# Nanobody edits against UPF0250 protein SO_1163

Target, SO_1163 from Gammaproteobacteria: MLNTKFDELMEFPCAFPFKVVGDAHETLTDRVVAVVQKHAPGDYSPTVKASSKGSYYSVTIRVTVTSKDHIETLYTELANIEGVRRVL

Starting nanobody (both chains are numbered sequentially): EVQLVESGGGLVQTGGSLRLSCTASGSISSLYFIGWYRQVPGTQYELVAGIYSNGLKKYEDSVKGRFTISRDNAKNTLYLQMNSLKPEDTGMYYCAGEYLDEVEPSWGQGTQVTVSS

A model of the two together, with the target as the first chain:
């Protein structure tokens, strides 16, 4: 399994819009926020969109990240949420 | 929804170079994320390289330093410059992109890259 890495020239802190796509479930957004709160405490107003067939939700949450390691931790933990299919 | 058309695949020797192109039907700079994915038959797709709307670029570890992603907003075209190709880079390469408010990406048809030893 290959890891993806960001360009080395990023400046921190920066705001990053994480996009989490997972199985449609009423708790998905709350579970996404809980992971984000653990690693970046703050006030969040995520947005949610359903797929055309209604089987998946896409949750967008803007998070201020402080390093490449911070981004990678968030990707890893968001991807570990039950029912999450992909994280961008 | 955006329509994507890839080109530039082919057969090349180990150590060689290829440049893939992906032309979009709409403004490429407004896509939240557009990138190149590859698949070896019988395997899952893997992201090779991508670019976010804000210009931030992302590379798979095994291609960083060898592959360069870029876009030409005036031509609505995404490029992947692939240098120092290895046999393990062989696969079908797809351009895929999505708007932030889309749940599913739009995919191109794919272009075959074959690297011979």
């Amino acid at each position: 399994m290959l890891n993806t890495k960001f360009d080395e020239l990023m400046e921190f802190p920066c705001a990053f819009p994480f996009k989490v796509v997972g199985d449609a479930h009423e708790t998905l957004t709350d579970r996404v926020v809980a992971v984000v709160q653990k690693h970046a405490p703050g006030d969040y107003s995520p947005t949610v969109k359903a797929s055309s067939k209604g089987s998946y939700y896409s949750v967008t949450i803007r998070v201020t990240v402080t390093s490449k390691d911070h981004i990678e931790t968030l990707y890893t933990e968001l991807a570990n949420i039950e029912g999450v299919r992909r994280v961008l | 929804e955006v329509q994507l058309v890839e080109s530039g695949g082919g057969l090349v020797q180990t150590g060689g170079s290829l440049r893939l192109s992906c032309t979009a039907s709409g403004s490429i700079s407004s896509l939240y994320f557009i990138g190149w994915y590859r698949q070896v038959p019988g395997t899952q797709y893997e992201l090779v390289a991508g670019i976010y709307s804000n210009g931030l670029k992302k590379y798979e570890d095994s291609v960083k330093g060898r592959f360069t992603i870029s876009r030409d907003n005036a031509k609505n075209t995404l490029y992947l410059q692939m240098n120092s190709l290895k046999p393990e880079d062989t696969g079908m390469y797809y351009c895929a992109g999505e708007y932030l408010d889309e749940v599913e990406p739009s995919w191109g048809q794919g272009t075959q890259v074959t690297v011979s030893s």

Every structure and effect described here comes from computer modelling of the interface, not from measurement.

## Trial 1: Y32R + L100K

Problem: Binder Y32 (CDR1) packs against target P17, K19 and L88, while binder L100 (CDR3) touches target T60 and K19. What happens if both become basic?

Solution: Computed binding goes down sharply, with no reliable pose. Added positive charge near target K19 may be responsible. The starting design remains the baseline.

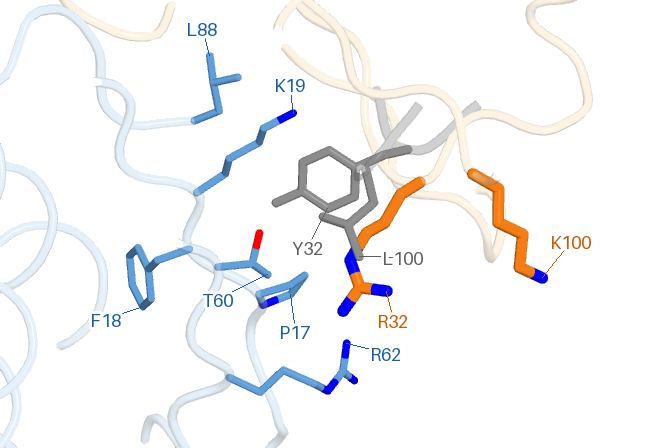
Y32R + L100K near target P17, K19 and T60, with old side chains gray, new ones orange and target residues blue. Here and below, any dashes link polar atoms that lie close in one sampled model; a bond that most other predictions lack is treated as absent in the text.

## Trial 2: Y52N + N54S + L56Y

Problem: In binder CDR2, Y52 touches target F6, F16 and L88 and hydrogen-bonds to Y75. Binder N54 has no steady partner, and L56 meets target F6, M10 and F16. How does this combination fare?

Solution: It is expected to enhance affinity and becomes the baseline. The pose shifts, and the binder loses backbone bonds to target K5 and D7. Binder N52 keeps the Y75 bond, S54 meets target F16 and P17, and Y56 spans target M10, F16 and helix residues K68, I71 and Y75. That broader packing plausibly helps, though no edit is isolated.

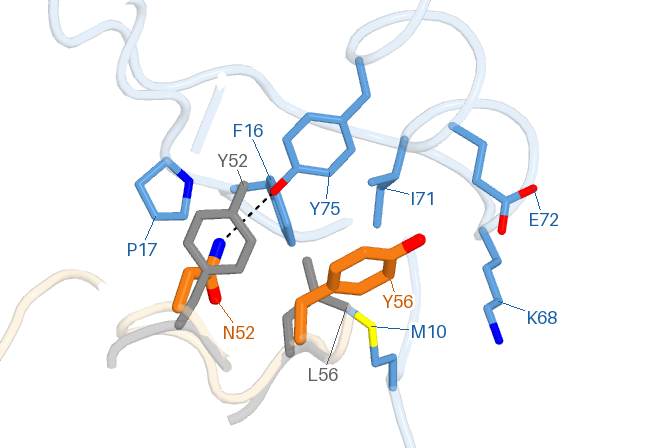
L56Y + Y52N near target M10, F16, I71 and Y75, with the old binder laid onto the new pose.

## Trial 3: I34V + S54N + Y56L

Problem: Binder I34 (CDR1) makes no steady contact, S54 touches target F16 and P17, and Y56 reaches the target helix. What do these replacements do?

Solution: They are predicted to be damaging, so the baseline stays. In a shifted pose, binder N54 touches only target F16, and L56 only F16 and Y75. Leucine probably covers this patch less fully than tyrosine.

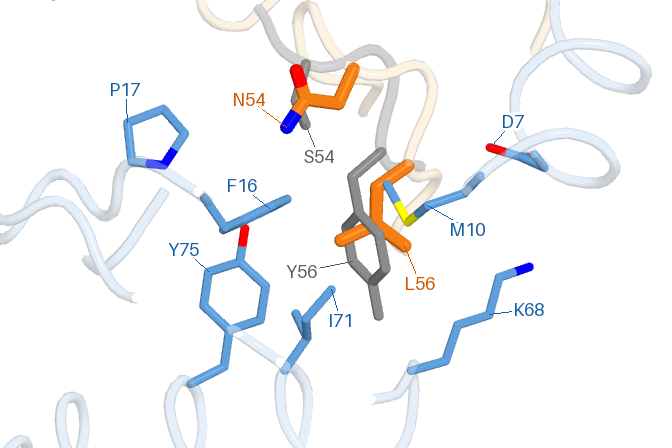
Y56L + S54N beside target F16, P17, I71 and Y75.

## Trial 4: D101T

Problem: Binder D101 (CDR3) only grazes target K49. How does threonine compare?

Solution: Computed binding goes down, and the edit is dropped. Binder T101 makes a backbone hydrogen bond to K49, so the contacts do not explain the loss. Aspartate's charge may suit the nearby lysine.

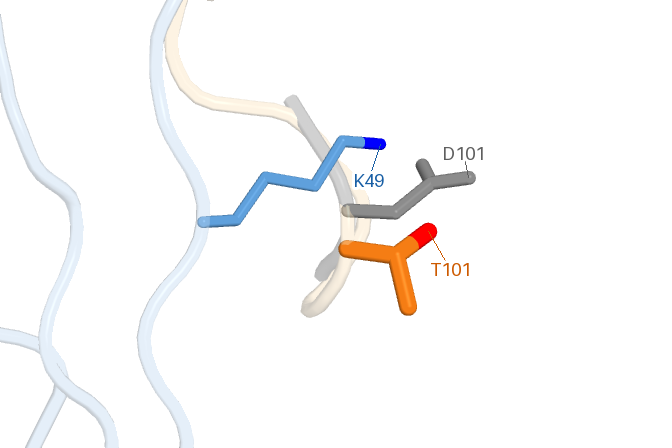
D101T beside target K49.

## Trial 5: D101M + E104Q

Problem: In binder CDR3, D101 brushes target K49 and E104 rests against target Y56. What follows from neutralizing both?

Solution: The pair is expected to reduce affinity greatly and is discarded. No dependable pose emerges, perhaps because this lysine- and arginine-bearing face favors an acidic loop.

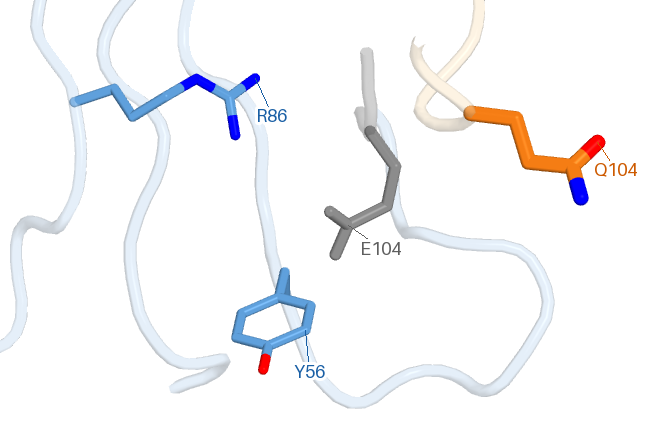
E104Q near target Y56 and R86, with the variant laid onto the earlier design's pose.

## Trial 6: N52G + Y56L

Problem: Binder N52 hydrogen-bonds to target Y75, and binder Y56 covers the patch around target F16 and I71. What do smaller residues do?

Solution: Computed binding goes down, leaving the baseline unchanged. The pose moves, binder G52 has no steady contact, and L56 touches only target Y75. Both the missing bond and the reduced packing probably contribute.

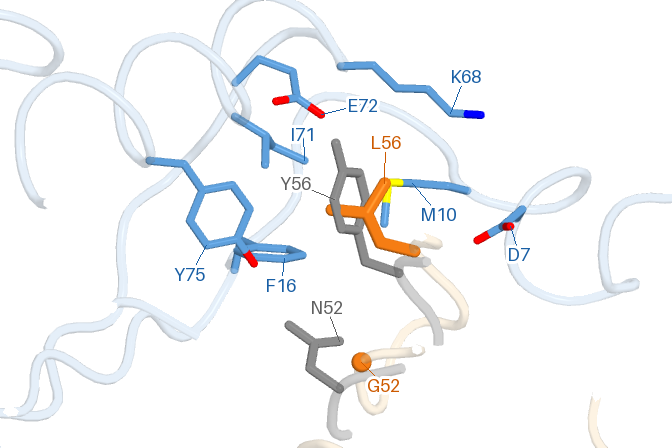
Y56L + N52G near target F16, I71 and Y75.

## Trial 7: Y32F + V103Q + P105Y

Problem: Binder Y32 now hydrogen-bonds to the target backbone at P17, K19 and L88. In CDR3, V103 nestles among target K49, A50, S51, Y56 and S58, and P105 touches target R86. What is the combined effect?

Solution: The set is predicted to be severely damaging and is rejected, with no trustworthy pose. Phenylalanine lacks tyrosine's hydrogen-bonding hydroxyl, and glutamine may fit valine's niche poorly, but the causes cannot be separated.

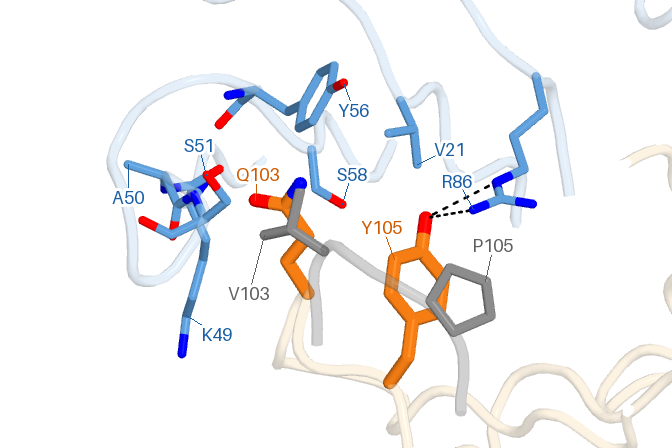
V103Q + P105Y near target K49, S51, Y56 and R86.

## Trial 8: G55Q + V103Q

Problem: Binder G55 (CDR2) scarcely meets target D7, whereas binder V103 packs closely around target S51 and Y56. How does glutamine fare at both?

Solution: Computed binding goes down steeply, the pose is uncertain, and neither edit is kept. The recurrence of V103Q casts suspicion on a long polar side chain there, although replacing glycine could also strain CDR2.

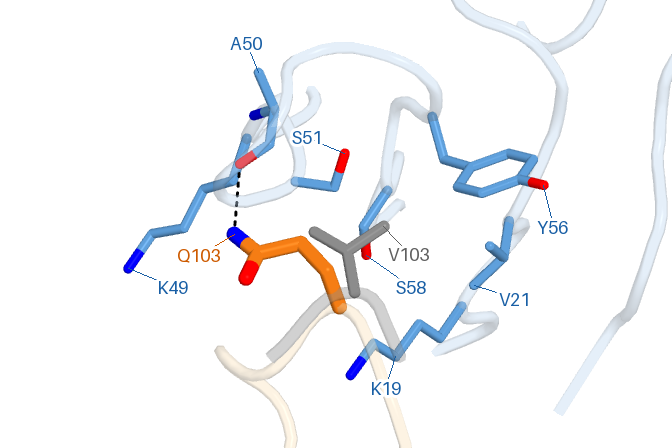
V103Q among target K49, A50, S51, Y56 and S58.

## Trial 9: E102R

Problem: Binder E102 (CDR3) makes a backbone hydrogen bond to target K19. What does reversing its charge do?

Solution: It is expected to reduce affinity, so glutamate stays. The backbone bond survives and binder E104 gains contacts with target S51 and S52, but the bonds from binder N52 to target Y75 and binder L100 to target K19 disappear. Repulsion from K19 may unsettle the loop.

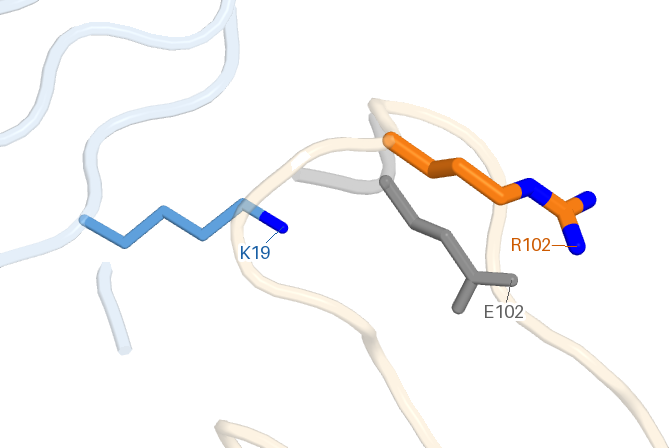
E102R beside target K19.

## Trial 10: Y32W + F33L

Problem: In binder CDR1, Y32 lies against target P17, K19 and L88, and F33 also touches L88. What happens when one grows and the other shrinks?

Solution: The pair is predicted to be highly damaging and is set aside. No convincing pose forms. Tryptophan may crowd the site, or leucine may cover L88 less well.

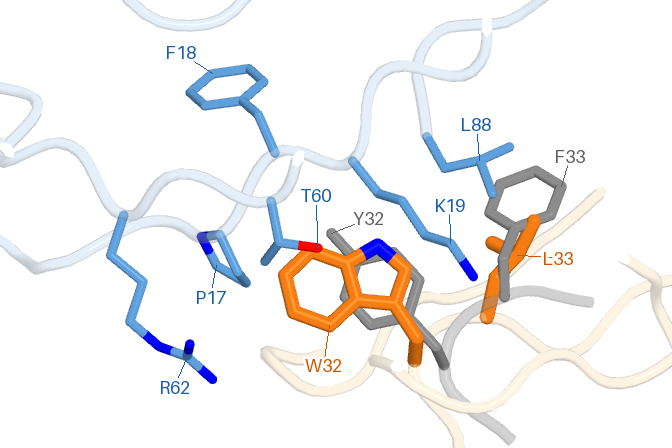
Y32W + F33L near target P17, K19 and L88.

## Trial 11: Y32R + E98D + Y99W

Problem: Binder Y32 touches target K19. In CDR3, E98 forms salt bridges with target K19 and R86, and Y99 makes a backbone bond to K19. How do edits around this lysine play out?

Solution: Computed binding goes down heavily, without a reliable pose, and the baseline holds. Arginine may repel K19, and the shorter aspartate may fail to reach both basic partners.

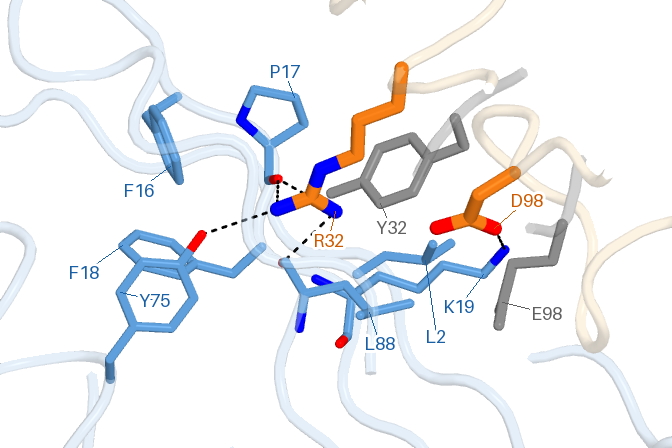
Y32R + E98D near target P17, K19 and L88.

## Trial 12: Y56L + E102Q + V103L

Problem: Binder Y56 packs against the target helix, E102 bonds to target K19, and V103 sits by target S51 and S58. What do these substitutions yield?

Solution: They are expected to reduce affinity drastically and are not retained. With no credible pose, the cause is unclear. Lost aromatic packing, lost charge and extra bulk at binder position 103 are all candidates.

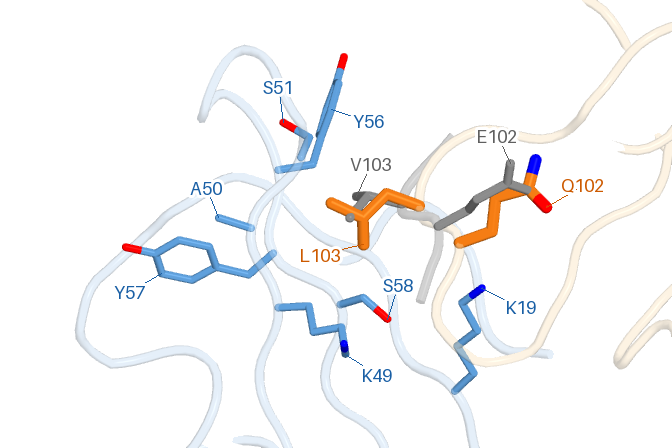
V103L + E102Q near target K19, S51, Y56 and S58.

## Trial 13: Y32H + Y59F

Problem: Binder Y32 packs and hydrogen-bonds at target P17, K19 and L88, while binder Y59 (CDR2) has no steady contact. How do different rings perform?

Solution: The pair is predicted to be advantageous and becomes the baseline. Binder H32 keeps the packing and the bonds to the P17 and L88 backbone, while F59 has no steady partner. Binder H32 and L100 lack the earlier bonds to target K19. A compact polar ring may fit well, but the contacts do not explain the gain or assign it to either edit.

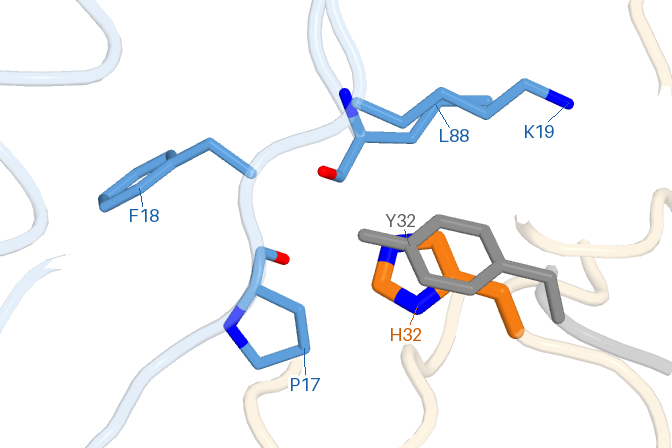
Y32H beside target P17, F18, K19 and L88.

## Trial 14: H32Q + E98D + P105E

Problem: Binder H32 rests on target P17, K19 and L88, E98 bridges target K19 and R86, and P105 just brushes R86. What results from changing all three?

Solution: Computed binding goes down sharply, no dependable pose appears, and the baseline stands. Losing the ring or shortening the bridging acid could each be responsible.

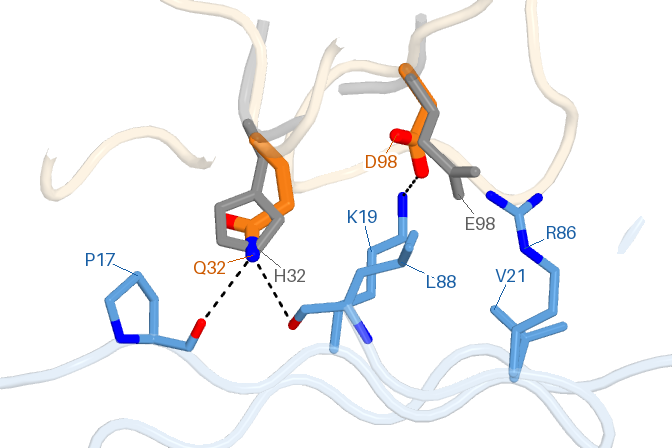
H32Q + E98D near target P17, K19, R86 and L88.

## Trial 15: K58E + E98T + V103L

Problem: Binder K58 (CDR2) packs against target Y75 and hydrogen-bonds to the V87 backbone. Binder E98 pairs with target K19 and R86, and V103 sits by target S51 and S58. How does this set fare?

Solution: It is predicted to be strongly damaging and is abandoned, with the pose unresolved. Threonine cannot form salt bridges, and glutamate cannot donate lysine's hydrogen bond, so several anchors may fail together.

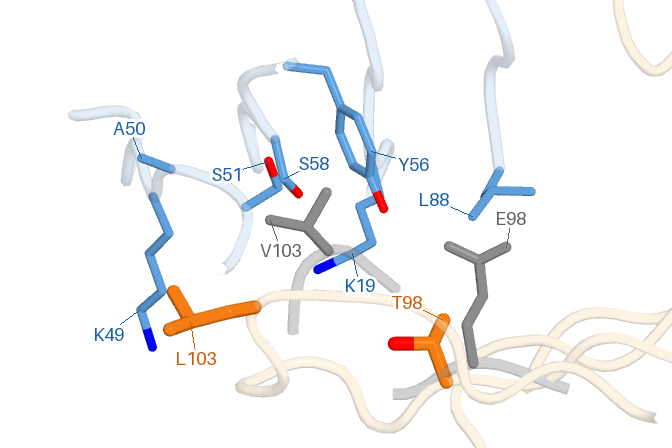
V103L + E98T near target K19, S51, S58 and L88.

## Trial 16: P105R

Problem: Binder P105 has only slight contact with target R86. What does arginine do here?

Solution: It is expected to enhance affinity and joins the baseline. Binder R105 packs against R86 despite their like charges. Binder L100 gains a backbone bond to target T60, and V103 trades target K49 for Y56 and Y57. Better seating of CDR3 may outweigh the repulsion.

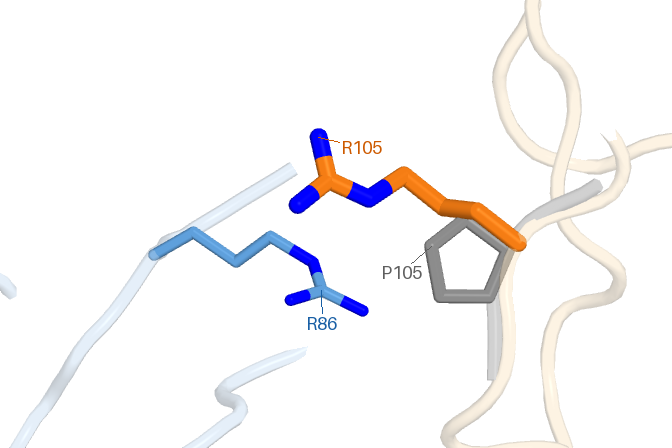
P105R beside target R86.

## Trial 17: R105E

Problem: Binder R105 lies against the like-charged target R86. What does an opposite charge do?

Solution: Computed binding goes down, so arginine stays. Binder E105 forms a salt bridge with R86, but V103 loses its packing on target Y56 and Y57. The loop's overall fit seems to matter more than this charge pair.

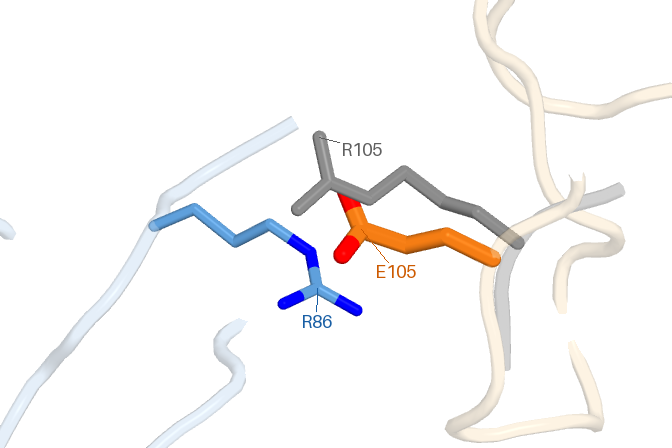
R105E beside target R86.

## What this target wants from a binder

The best design carries Y32H + Y52N + N54S + L56Y + Y59F + P105R. Its modelled interface is confident, and its computed binding is far stronger than the start's.

Final sequence: EVQLVESGGGLVQTGGSLRLSCTASGSISSLHFIGWYRQVPGTQYELVAGINSSGYKKFEDSVKGRFTISRDNAKNTLYLQMNSLKPEDTGMYYCAGEYLDEVERSWGQGTQVTVSS

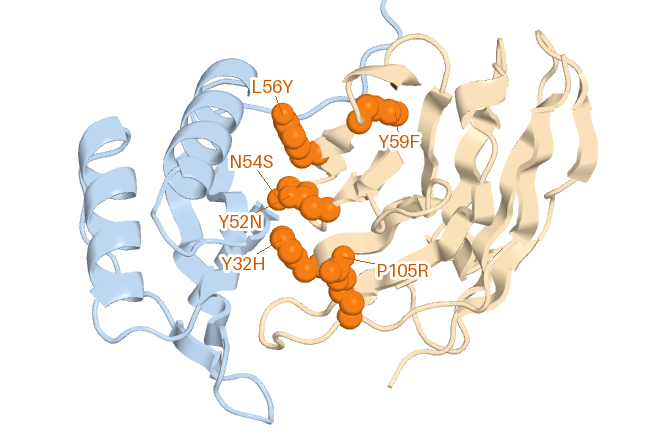
The whole final complex, with the target pale blue, the binder pale orange and side chains that differ from the start as orange spheres.

In CDR1, the predictions favor a hydrogen-bonding ring at binder position 32, against target P17, K19 and L88, with F33 beside it. In CDR2, they favor a broad aromatic at 56 covering target M10, F16, I71 and Y75, supported by the small polar N52 and S54 and by K58.

In CDR3, they favor glutamate at 98 to bridge target K19 and R86, acids at 101 and 102, compact valine at 103 against target S51 and Y56 to S58, and arginine at 105.

They disfavor threonine at 101, arginine at 102 and glutamate at 105, each tested alone. Shrinking Y56, shortening E98, enlarging V103 or putting arginine, glutamine, phenylalanine or tryptophan at 32 also looks unfavorable, though that evidence comes only from combined edits.